The target here is a YqeY-like protein from Alphaproteobacteria, possibly one domain of a longer chain, and the binder is a 90-residue minibinder built mainly from two helices.

Target sequence: MLREEINVRLKEALKAKESRRVSTLRLVLAAIKDREIKARGDGSQSVVTDDEILHLLETMVRQRDEAIILYEKGNRPELASQEKEEKKIIQEFMPQQLGDEDIESAVIDAISSIGATSLKDMGSVMAKLRENYSGQMDFSKAGQLAKDRLS

Starting binder: DERRRRRRKQQIEQEIIFPAIEIAEIRRQRRQAAIQEQQARAARASSGSGKGRGELRRKIRRLEKQMEKIDQQEEKLQARLDKLEEKLDQ

Folding the sequences together gives this model.
Amino acid sequence: MLREEINVRLKEALKAKESRRVSTLRLVLAAIKDREIKARGDGSQSVVTDDEILHLLETMVRQRDEAIILYEKGNRPELASQEKEEKKIIQEFMPQQLGDEDIESAVIDAISSIGATSLKDMGSVMAKLRENYSGQMDFSKAGQLAKDRLS
Amino acid sequence: DERRRRRRKQQIEQEIIFPAIEIAEIRRQRRQAAIQEQQARAARASSGSGKGRGELRRKIRRLEKQMEKIDQQEEKLQARLDKLEEKLDQ
Repeated sequence: MLREEINVRLKEALKAKESRRVSTLRLVLAAIKDREIKARGDGSQSVVTDDEILHLLETMVRQRDEAIILYEKGNRPELASQEKEEKKIIQEFMPQQLGDEDIESAVIDAISSIGATSLKDMGSVMAKLRENYSGQMDFSKAGQLAKDRLS
Repeated sequence: DERRRRRRKQQIEQEIIFPAIEIAEIRRQRRQAAIQEQQARAARASSGSGKGRGELRRKIRRLEKQMEKIDQQEEKLQARLDKLEEKLDQ
């Protein structure tokens, strides 16, 4: 479960004395705890689901993106760098959007897996990609790469 | 001795909760101050030699000092949490 994974990573960061990672993971766990306390006060269930944790993480990333923009505009690159590091740590627990190289690898793997040989197989390739990478991939890019390879 | 160790561990775990939540709150305050600072800097840059530039400069300075104070407060809270978690491993 995501909370337990975050707790394990905090313990590892403490042993490795990675102070920025420790600080960031404490913020994440504090946000989860704060949500639990508010849910308890409203009479709701106190258990925070993995989906709710992902929404907390998305909010934390967005806040850091906004701060990065502001710090760079204000010529405070040291503060922007600090926020970028925290953002990267938080994103380790989120579904990662695939970069261009990873999209290409996924397309190649899907083609090989299906045994696709021509544009007739495009539908099967894209269905496989959507099944395996829903929400994690730019399927317009994937489609173009698949089309190029199958032509 | 095992019962006594378990009670001490439970007490330490409760002592961790409030500082962790306080860190999250003061980090929120710090981020809000940074937003206000950048807004003040943008307003000062667009005002030329107009009225209020001195007030904007003083506001920017005040917000910078506020963020420095929050950073010092966070450092103390993080050090406190480091010590508490070190005790849990003993």

Everything that follows is computed, not measured: models built the interfaces, and the binding effects are predictions from scoring them. Whether any of these designs binds in a test tube is unknown.

The starting design lies against a helical face of the target. Its first helix does much of the work. Binder Ile17 packs against target Lys33, Arg27 pairs with target Glu86 and packs on Leu27, Arg31 pairs with Glu83, and Ala34, Ile35 and Gln38 reach target Tyr71 and Leu70. Both arginines also sit near target Arg64, a like charge. The second helix contributes Glu74 and Gln78, which hydrogen-bond to target Ser23, and a group around target Arg26: Leu81 packs on it, while Asp82 and Glu85 form salt bridges with it. Glu85 also packs on target Leu14. This is the first baseline, and each design below is compared with the best one so far.

The first design carries p.Arg27Gln, in the middle of helix 1, where the arginine packs on target Leu27 and forms a salt bridge with Glu86. Logged p.Arg27Gln. Predicted affinity for the target: worsened. The model doesn't settle on a reliable placement for Gln27. A likely factor is that glutamine has no charge to offer Glu86. The baseline stays as it was.

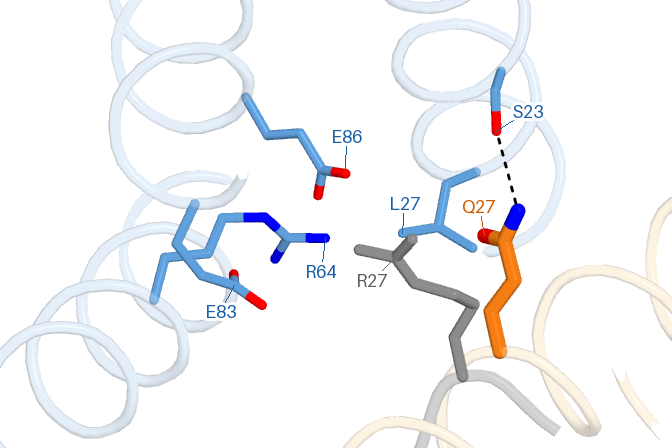
Close-up of p.Arg27Gln with target residues Ser23, Leu27, Arg64, Glu83 and Glu86; the old side chain is gray, the new one orange and the target's residues blue. The close-ups each come from a single predicted structure, whose polar contacts are dashed; the text follows the consensus of the predictions, so the two can differ.

Next comes p.Glu85Asp, toward the end of helix 2. Glu85 packs on target Leu14 and pairs with target Arg26. Tried p.Glu85Asp; binding to the target rises, per model. Asp85 keeps both contacts. It has the same charge on a shorter side chain, so the contacts alone don't explain the gain. Asp85 joins the baseline, in which Arg27 now also hydrogen-bonds to target Ser23.

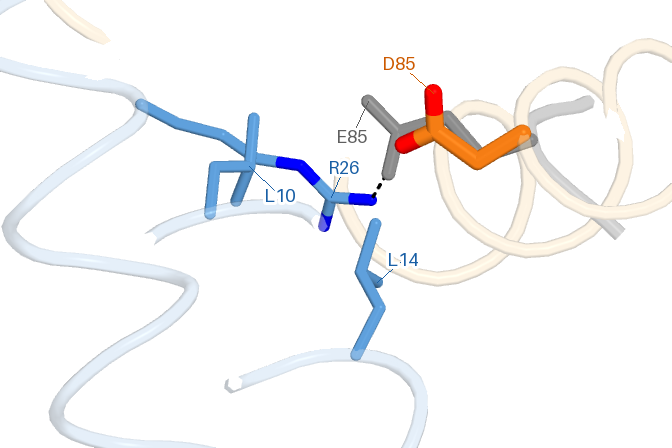
Close-up of p.Glu85Asp with target residues Leu10, Leu14 and Arg26.

The third design has p.Gln38Glu, further along helix 1, where Gln38 makes only slight contact with target Leu70, Gly74 and Arg76. The effect of p.Gln38Glu on binding, judged against the running best, is predicted to be a large reduction. No dependable pose emerges for Glu38. An acid near target Arg76 might have been expected to help, so simple charge pairing doesn't account for the result. The baseline keeps Gln38.

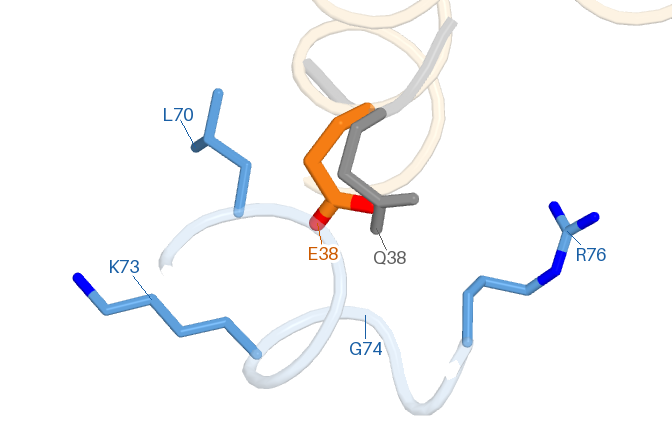
Close-up of p.Gln38Glu, laid onto the earlier design's pose, with target residues Leu70, Lys73, Gly74 and Arg76.

Two replacements come together in the next design, p.Arg27Gln and p.Leu81Met. Arg27 contacts target Ser23, Leu27 and Glu86; Leu81, on helix 2, packs on target Arg26 and hydrogen-bonds to it through its own backbone. Introducing the pair is predicted to lower binding to the target by a wide margin. Neither new side chain is placed with confidence. Losing the charge opposite Glu86 may contribute, but the pair can't show how much each replacement matters. Neither is kept.

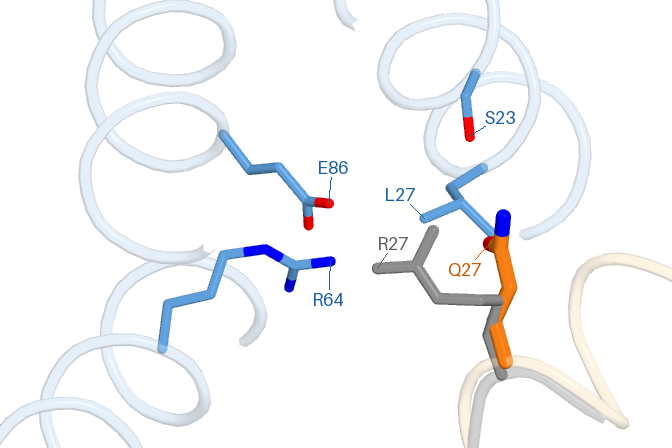
Close-up of p.Arg27Gln from the double replacement, laid onto the earlier design's pose, with target residues Ser23, Leu27, Arg64 and Glu86.

Position 27 is replaced again, this time with another basic residue: p.Arg27Lys. The arginine's contacts are the same ones, with target Ser23, Leu27 and Glu86. Carrying p.Arg27Lys, the binder is, in relation to the running best, predicted to be severely impaired in binding. The model finds no reliable position for Lys27. Since lysine is also positively charged, charge alone doesn't seem to be enough here. Arg27 stays.

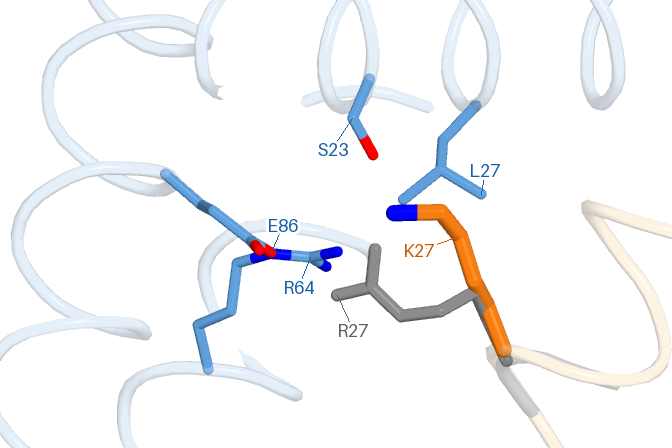
Close-up of p.Arg27Lys, laid onto the earlier design's pose, with target residues Ser23, Leu27, Arg64 and Glu86.

The next design has p.Arg27Leu, which puts a greasy side chain where the arginine packs on target Leu27, bonds to Ser23 and pairs with Glu86. Logged p.Arg27Leu. Predicted affinity for the target: much worsened. Leu27 isn't confidently placed either. Leucine could in principle suit target Leu27, but it can't form a salt bridge with Glu86, which probably counts against it. The baseline is unchanged.

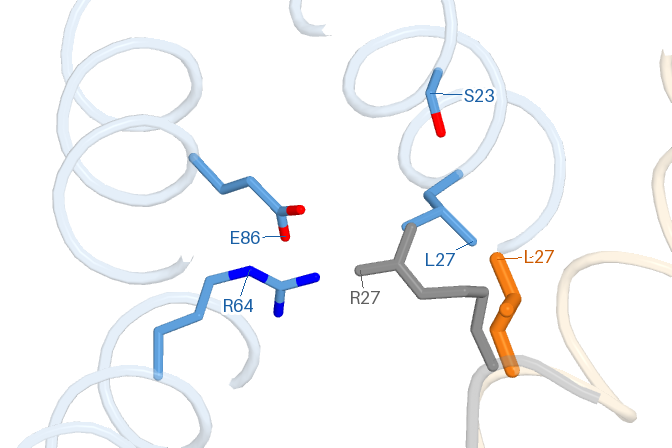
Close-up of p.Arg27Leu with target residues Ser23, Leu27, Arg64 and Glu86.

Attention moves to the early part of helix 1 with p.Ile17Phe. Ile17 packs on a single target residue, Lys33. Tried p.Ile17Phe; binding to the target rises sharply, per model. Phe17 packs on target Ala30, Lys33, Asp34 and Ile37, and the whole binder shifts. Binder Ile16 now reaches target Arg26, Ile21 reaches Ala30 and Ile23 reaches Leu27, while Arg27 gives up its packing on Leu27 and Arg31 its salt bridge with Glu83. The larger aromatic ring probably helps by covering more of the target's surface. Phe17 joins Asp85 in the baseline.

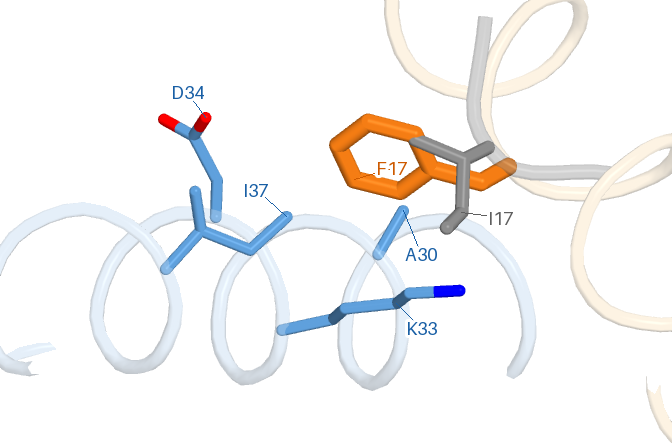
Close-up of p.Ile17Phe, with the old binder laid onto the new pose, showing target residues Ala30, Lys33, Asp34 and Ile37.

In this new pose, binder Arg30 packs on target Leu79, and the next design carries p.Arg30Ser. The effect of p.Arg30Ser on binding, judged against the running best, is predicted to be a large reduction. Ser30 only grazes target Tyr71. Arg31 regains its salt bridge with Glu83, but Ile16 lets go of Arg26 and Phe17 of Ala30. Serine is probably too small to replace the arginine's packing. Arg30 stays.

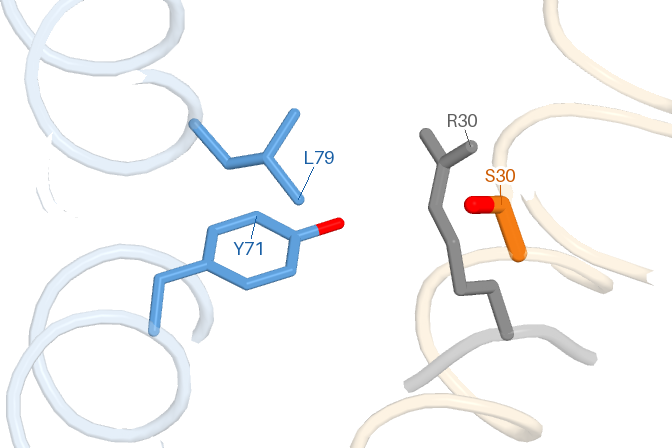
Close-up of p.Arg30Ser with target residues Tyr71 and Leu79.

Position 27 comes up once more, with p.Arg27Tyr. In the current baseline Arg27 pairs with target Glu86 and lies near Arg64. Introducing p.Arg27Tyr is predicted to lower binding to the target substantially. Tyr27 does make contacts, a hydrogen bond to target Ser23 and packing on Leu27, but the pose shifts and Phe17 loses Ala30 and Asp34. Those new contacts don't seem to make up for the missing charge opposite Glu86. The arginine is retained.

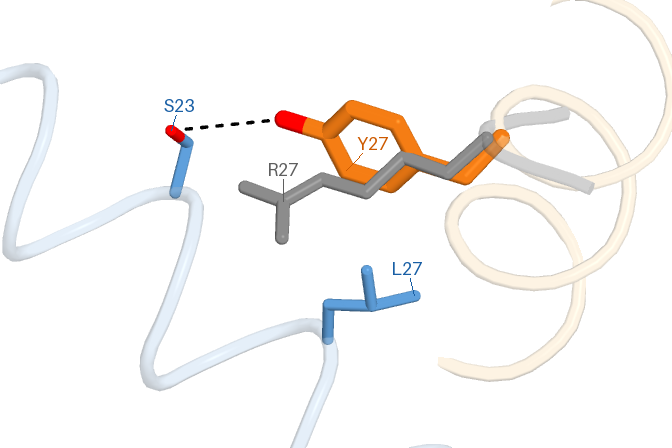
Close-up of p.Arg27Tyr, with the old binder laid onto the new pose, showing target residues Ser23 and Leu27.

Near the start of helix 1, Gln14 lightly brushes target Lys33, and the next design has p.Gln14Tyr. Carrying p.Gln14Tyr, the binder is, in relation to the running best, predicted to be impaired in binding. Tyr14 touches Lys33 just as lightly, so its own contacts explain nothing. Elsewhere, Ile16 loses Arg26 and Arg30 loses Leu79, though why a tyrosine here should cause that isn't clear. Gln14 stays.

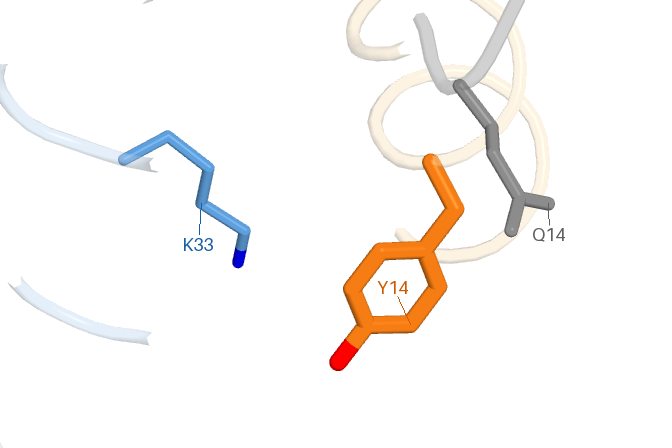
Close-up of p.Gln14Tyr with target residue Lys33.

On helix 2, Glu74 now hydrogen-bonds to target Gln82, and the replacement is p.Glu74Asp. Logged p.Glu74Asp. Predicted affinity for the target: much worsened. Asp74 has no lasting contact with the target, and the pose shifts: Arg27 returns to Ser23 and Leu27, while Phe17 loses Ala30 and Asp34. The acid is the same but shorter, and probably falls short of Gln82. Glu74 is kept.

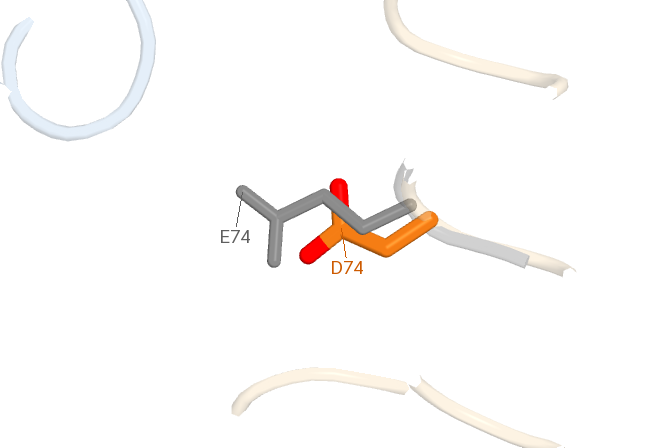
Close-up of p.Glu74Asp, with the old binder laid onto the new pose; no target residue is close enough to be drawn.

Another pair follows: p.Ser46Ala, just before the glycine-rich loop, and p.Asp89Met, next to the binder's last residue. Neither original residue holds a steady contact with the target. Tried p.Ser46Ala with p.Asp89Met; binding to the target rises, per model. Met89 packs on target Leu14, whereas Ala46 still touches nothing. A greasy side chain meeting a greasy one is a plausible source of the gain, but the two replacements weren't separated, so neither can be credited alone. Both enter the baseline, alongside Phe17 and Asp85.

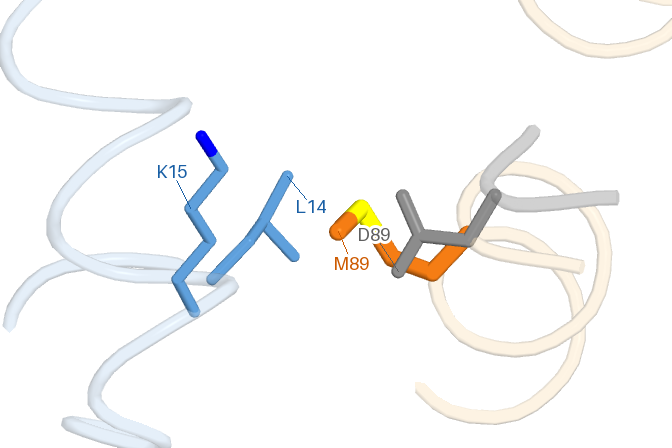
Close-up of p.Asp89Met with target residues Leu14 and Lys15.

Against this baseline, p.Arg27Gln is tried again. Arg27 pairs with target Glu86 despite having Arg20 and Arg64 nearby. The effect of p.Arg27Gln on binding, judged against the running best, is predicted to be a reduction. Gln27 has only faint contact with target Leu27, Arg64, Gln82 and Glu86. Relief from two like charges evidently doesn't outweigh what is lost, most likely the pairing with Glu86. Arg27 remains.

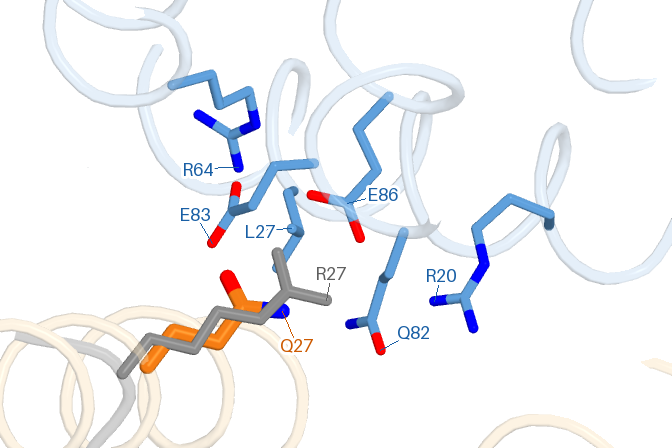
Close-up of p.Arg27Gln in the later baseline, with target residues Arg20, Leu27, Arg64, Gln82, Glu83 and Glu86.

Binder Ile35 packs on target Leu70, and the next design carries p.Ile35Ser. Introducing p.Ile35Ser is predicted to leave binding to the target intact. Ser35 still packs on Leu70. Around it, Arg31 and Ala34 move off Leu70, to Glu83 and Tyr71 respectively, and Gln38 loses its hydrogen bond to Leu70's backbone. The isoleucine's extra bulk seems to matter little here. With no gain, the baseline keeps Ile35.

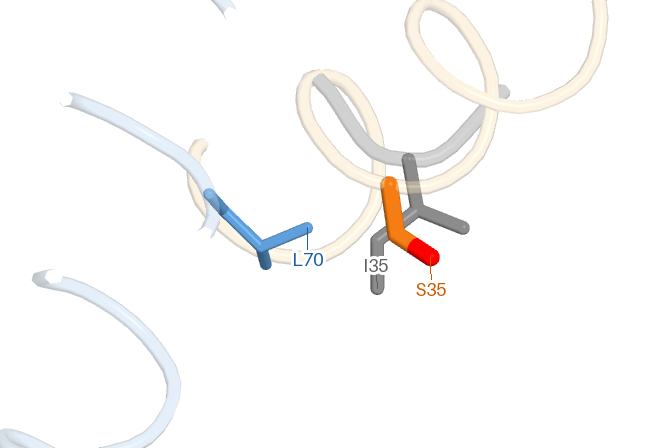
Close-up of p.Ile35Ser with target residue Leu70.

Back near the start of helix 1, Ile16 packs on target Arg26, and the replacement is p.Ile16Tyr. Carrying p.Ile16Tyr, the binder is, in relation to the running best, predicted to be badly impaired in binding. Tyr16 has only marginal contact with target Leu10 and Arg26. Glu13 gains salt bridges with Lys33 and Arg40, but Ile23 loses Leu27 and Arg30 loses both Tyr71 and Leu79. The bulkier tyrosine probably fits poorly in this spot. Ile16 stays.

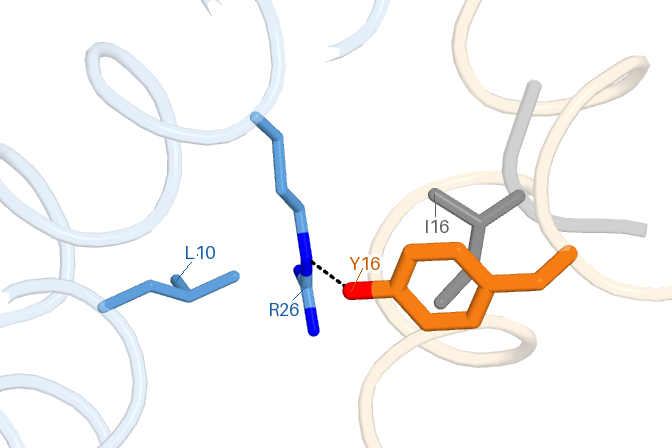
Close-up of p.Ile16Tyr with target residues Leu10 and Arg26.

A little further along, small Ala20 sits lightly against target Arg26, Leu27 and Ala30. The next design has p.Ala20Lys. Logged p.Ala20Lys. Predicted affinity for the target: much worsened. Lys20 has no trustworthy placement. A long, positively charged side chain is probably unwelcome so close to Arg26. Ala20 is retained.

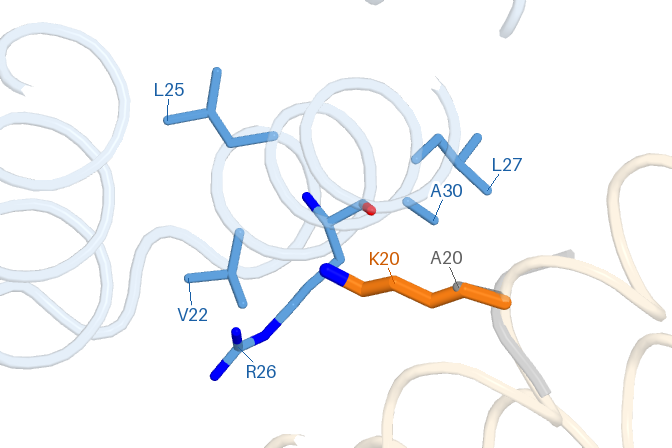
Close-up of p.Ala20Lys, laid onto the earlier design's pose, with target residues Val22, Leu25, Arg26, Leu27 and Ala30.

Position 38 returns with p.Gln38Asn. In this baseline the Gln38 side chain hydrogen-bonds to the backbone of target Leu70. Tried p.Gln38Asn; binding to the target holds steady, per model. Asn38 makes the same hydrogen bond, and Ala34 also packs on Tyr71. Asparagine carries the same amide group on a shorter chain, which probably explains the tie. Gln38 remains in the baseline.

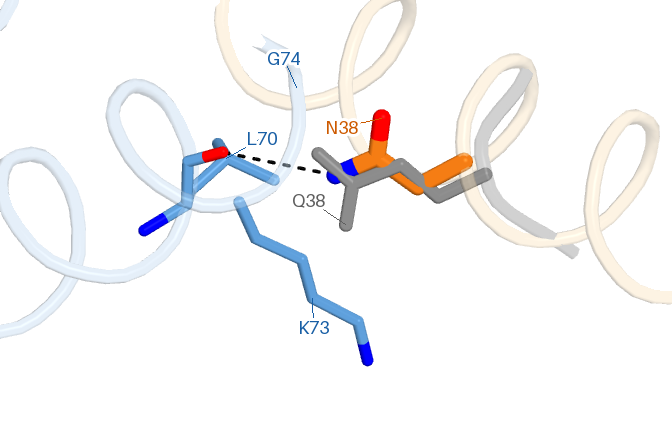
Close-up of p.Gln38Asn with target residues Leu70, Lys73 and Gly74.

The last design carries p.Met67Leu on helix 2, where Met67 has no steady contact with the target. The effect of p.Met67Leu on binding, judged against the running best, is predicted to be a large reduction. Leu67 just touches target Arg76, and Arg30 loses its hydrogen bond to Tyr71. That is too little to explain so large a drop, and the contacts offer no firm reason. Met67 stays.

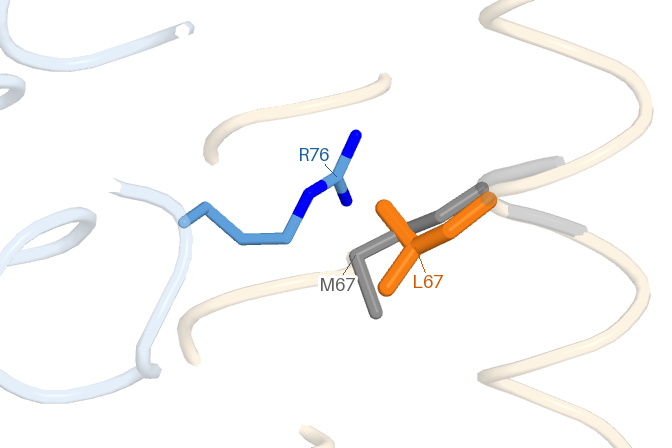
Close-up of p.Met67Leu with target residue Arg76.

The best design overall is therefore the one with p.Ile17Phe, p.Ser46Ala, p.Glu85Asp and p.Asp89Met, predicted to bind far better than the starting binder.

Final binder: DERRRRRRKQQIEQEIFFPAIEIAEIRRQRRQAAIQEQQARAARAASGSGKGRGELRRKIRRLEKQMEKIDQQEEKLQARLDKLDEKLMQ

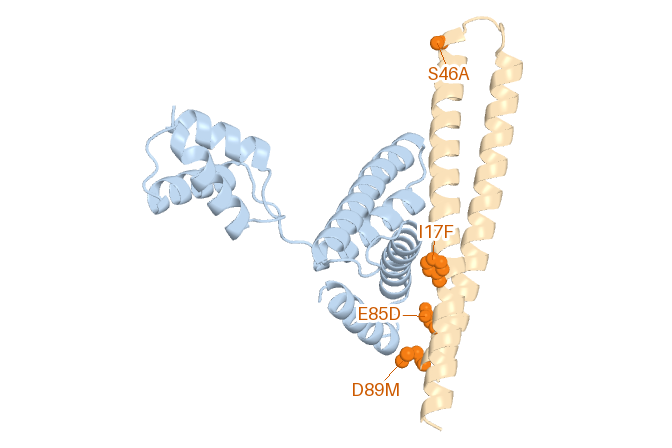
The whole final complex, with the target in pale blue, the binder in pale orange and the side chains that differ from the start as orange spheres.

What, then, does this target want from a binder? The predictions favor a large aromatic residue at position 17, spread over target Ala30, Lys33, Asp34 and Ile37. Beside it they favor isoleucine at 16, and a small residue at 20 rather than a lysine near target Arg26. Position 27 calls for arginine specifically: glutamine, lysine, leucine and tyrosine all score lower. Pairing with Glu86 is part of the likely reason, but lysine's failure shows that a positive charge isn't sufficient. Arginine at 30 is also worth keeping, for its reach to Tyr71 and Leu79.

On helix 2, an acid at 85 suits target Arg26, with aspartate preferred to glutamate, while at 74 the longer glutamate is preferred. Methionine at 89 offers target Leu14 a greasy partner, though its benefit was seen only together with alanine at 46. Around target Leu70 there is more freedom: serine matches isoleucine at 35, and asparagine matches glutamine at 38, where glutamate is best avoided. Finally, a position without clear contacts isn't automatically free to change, as Gln14 and Met67 both suggest.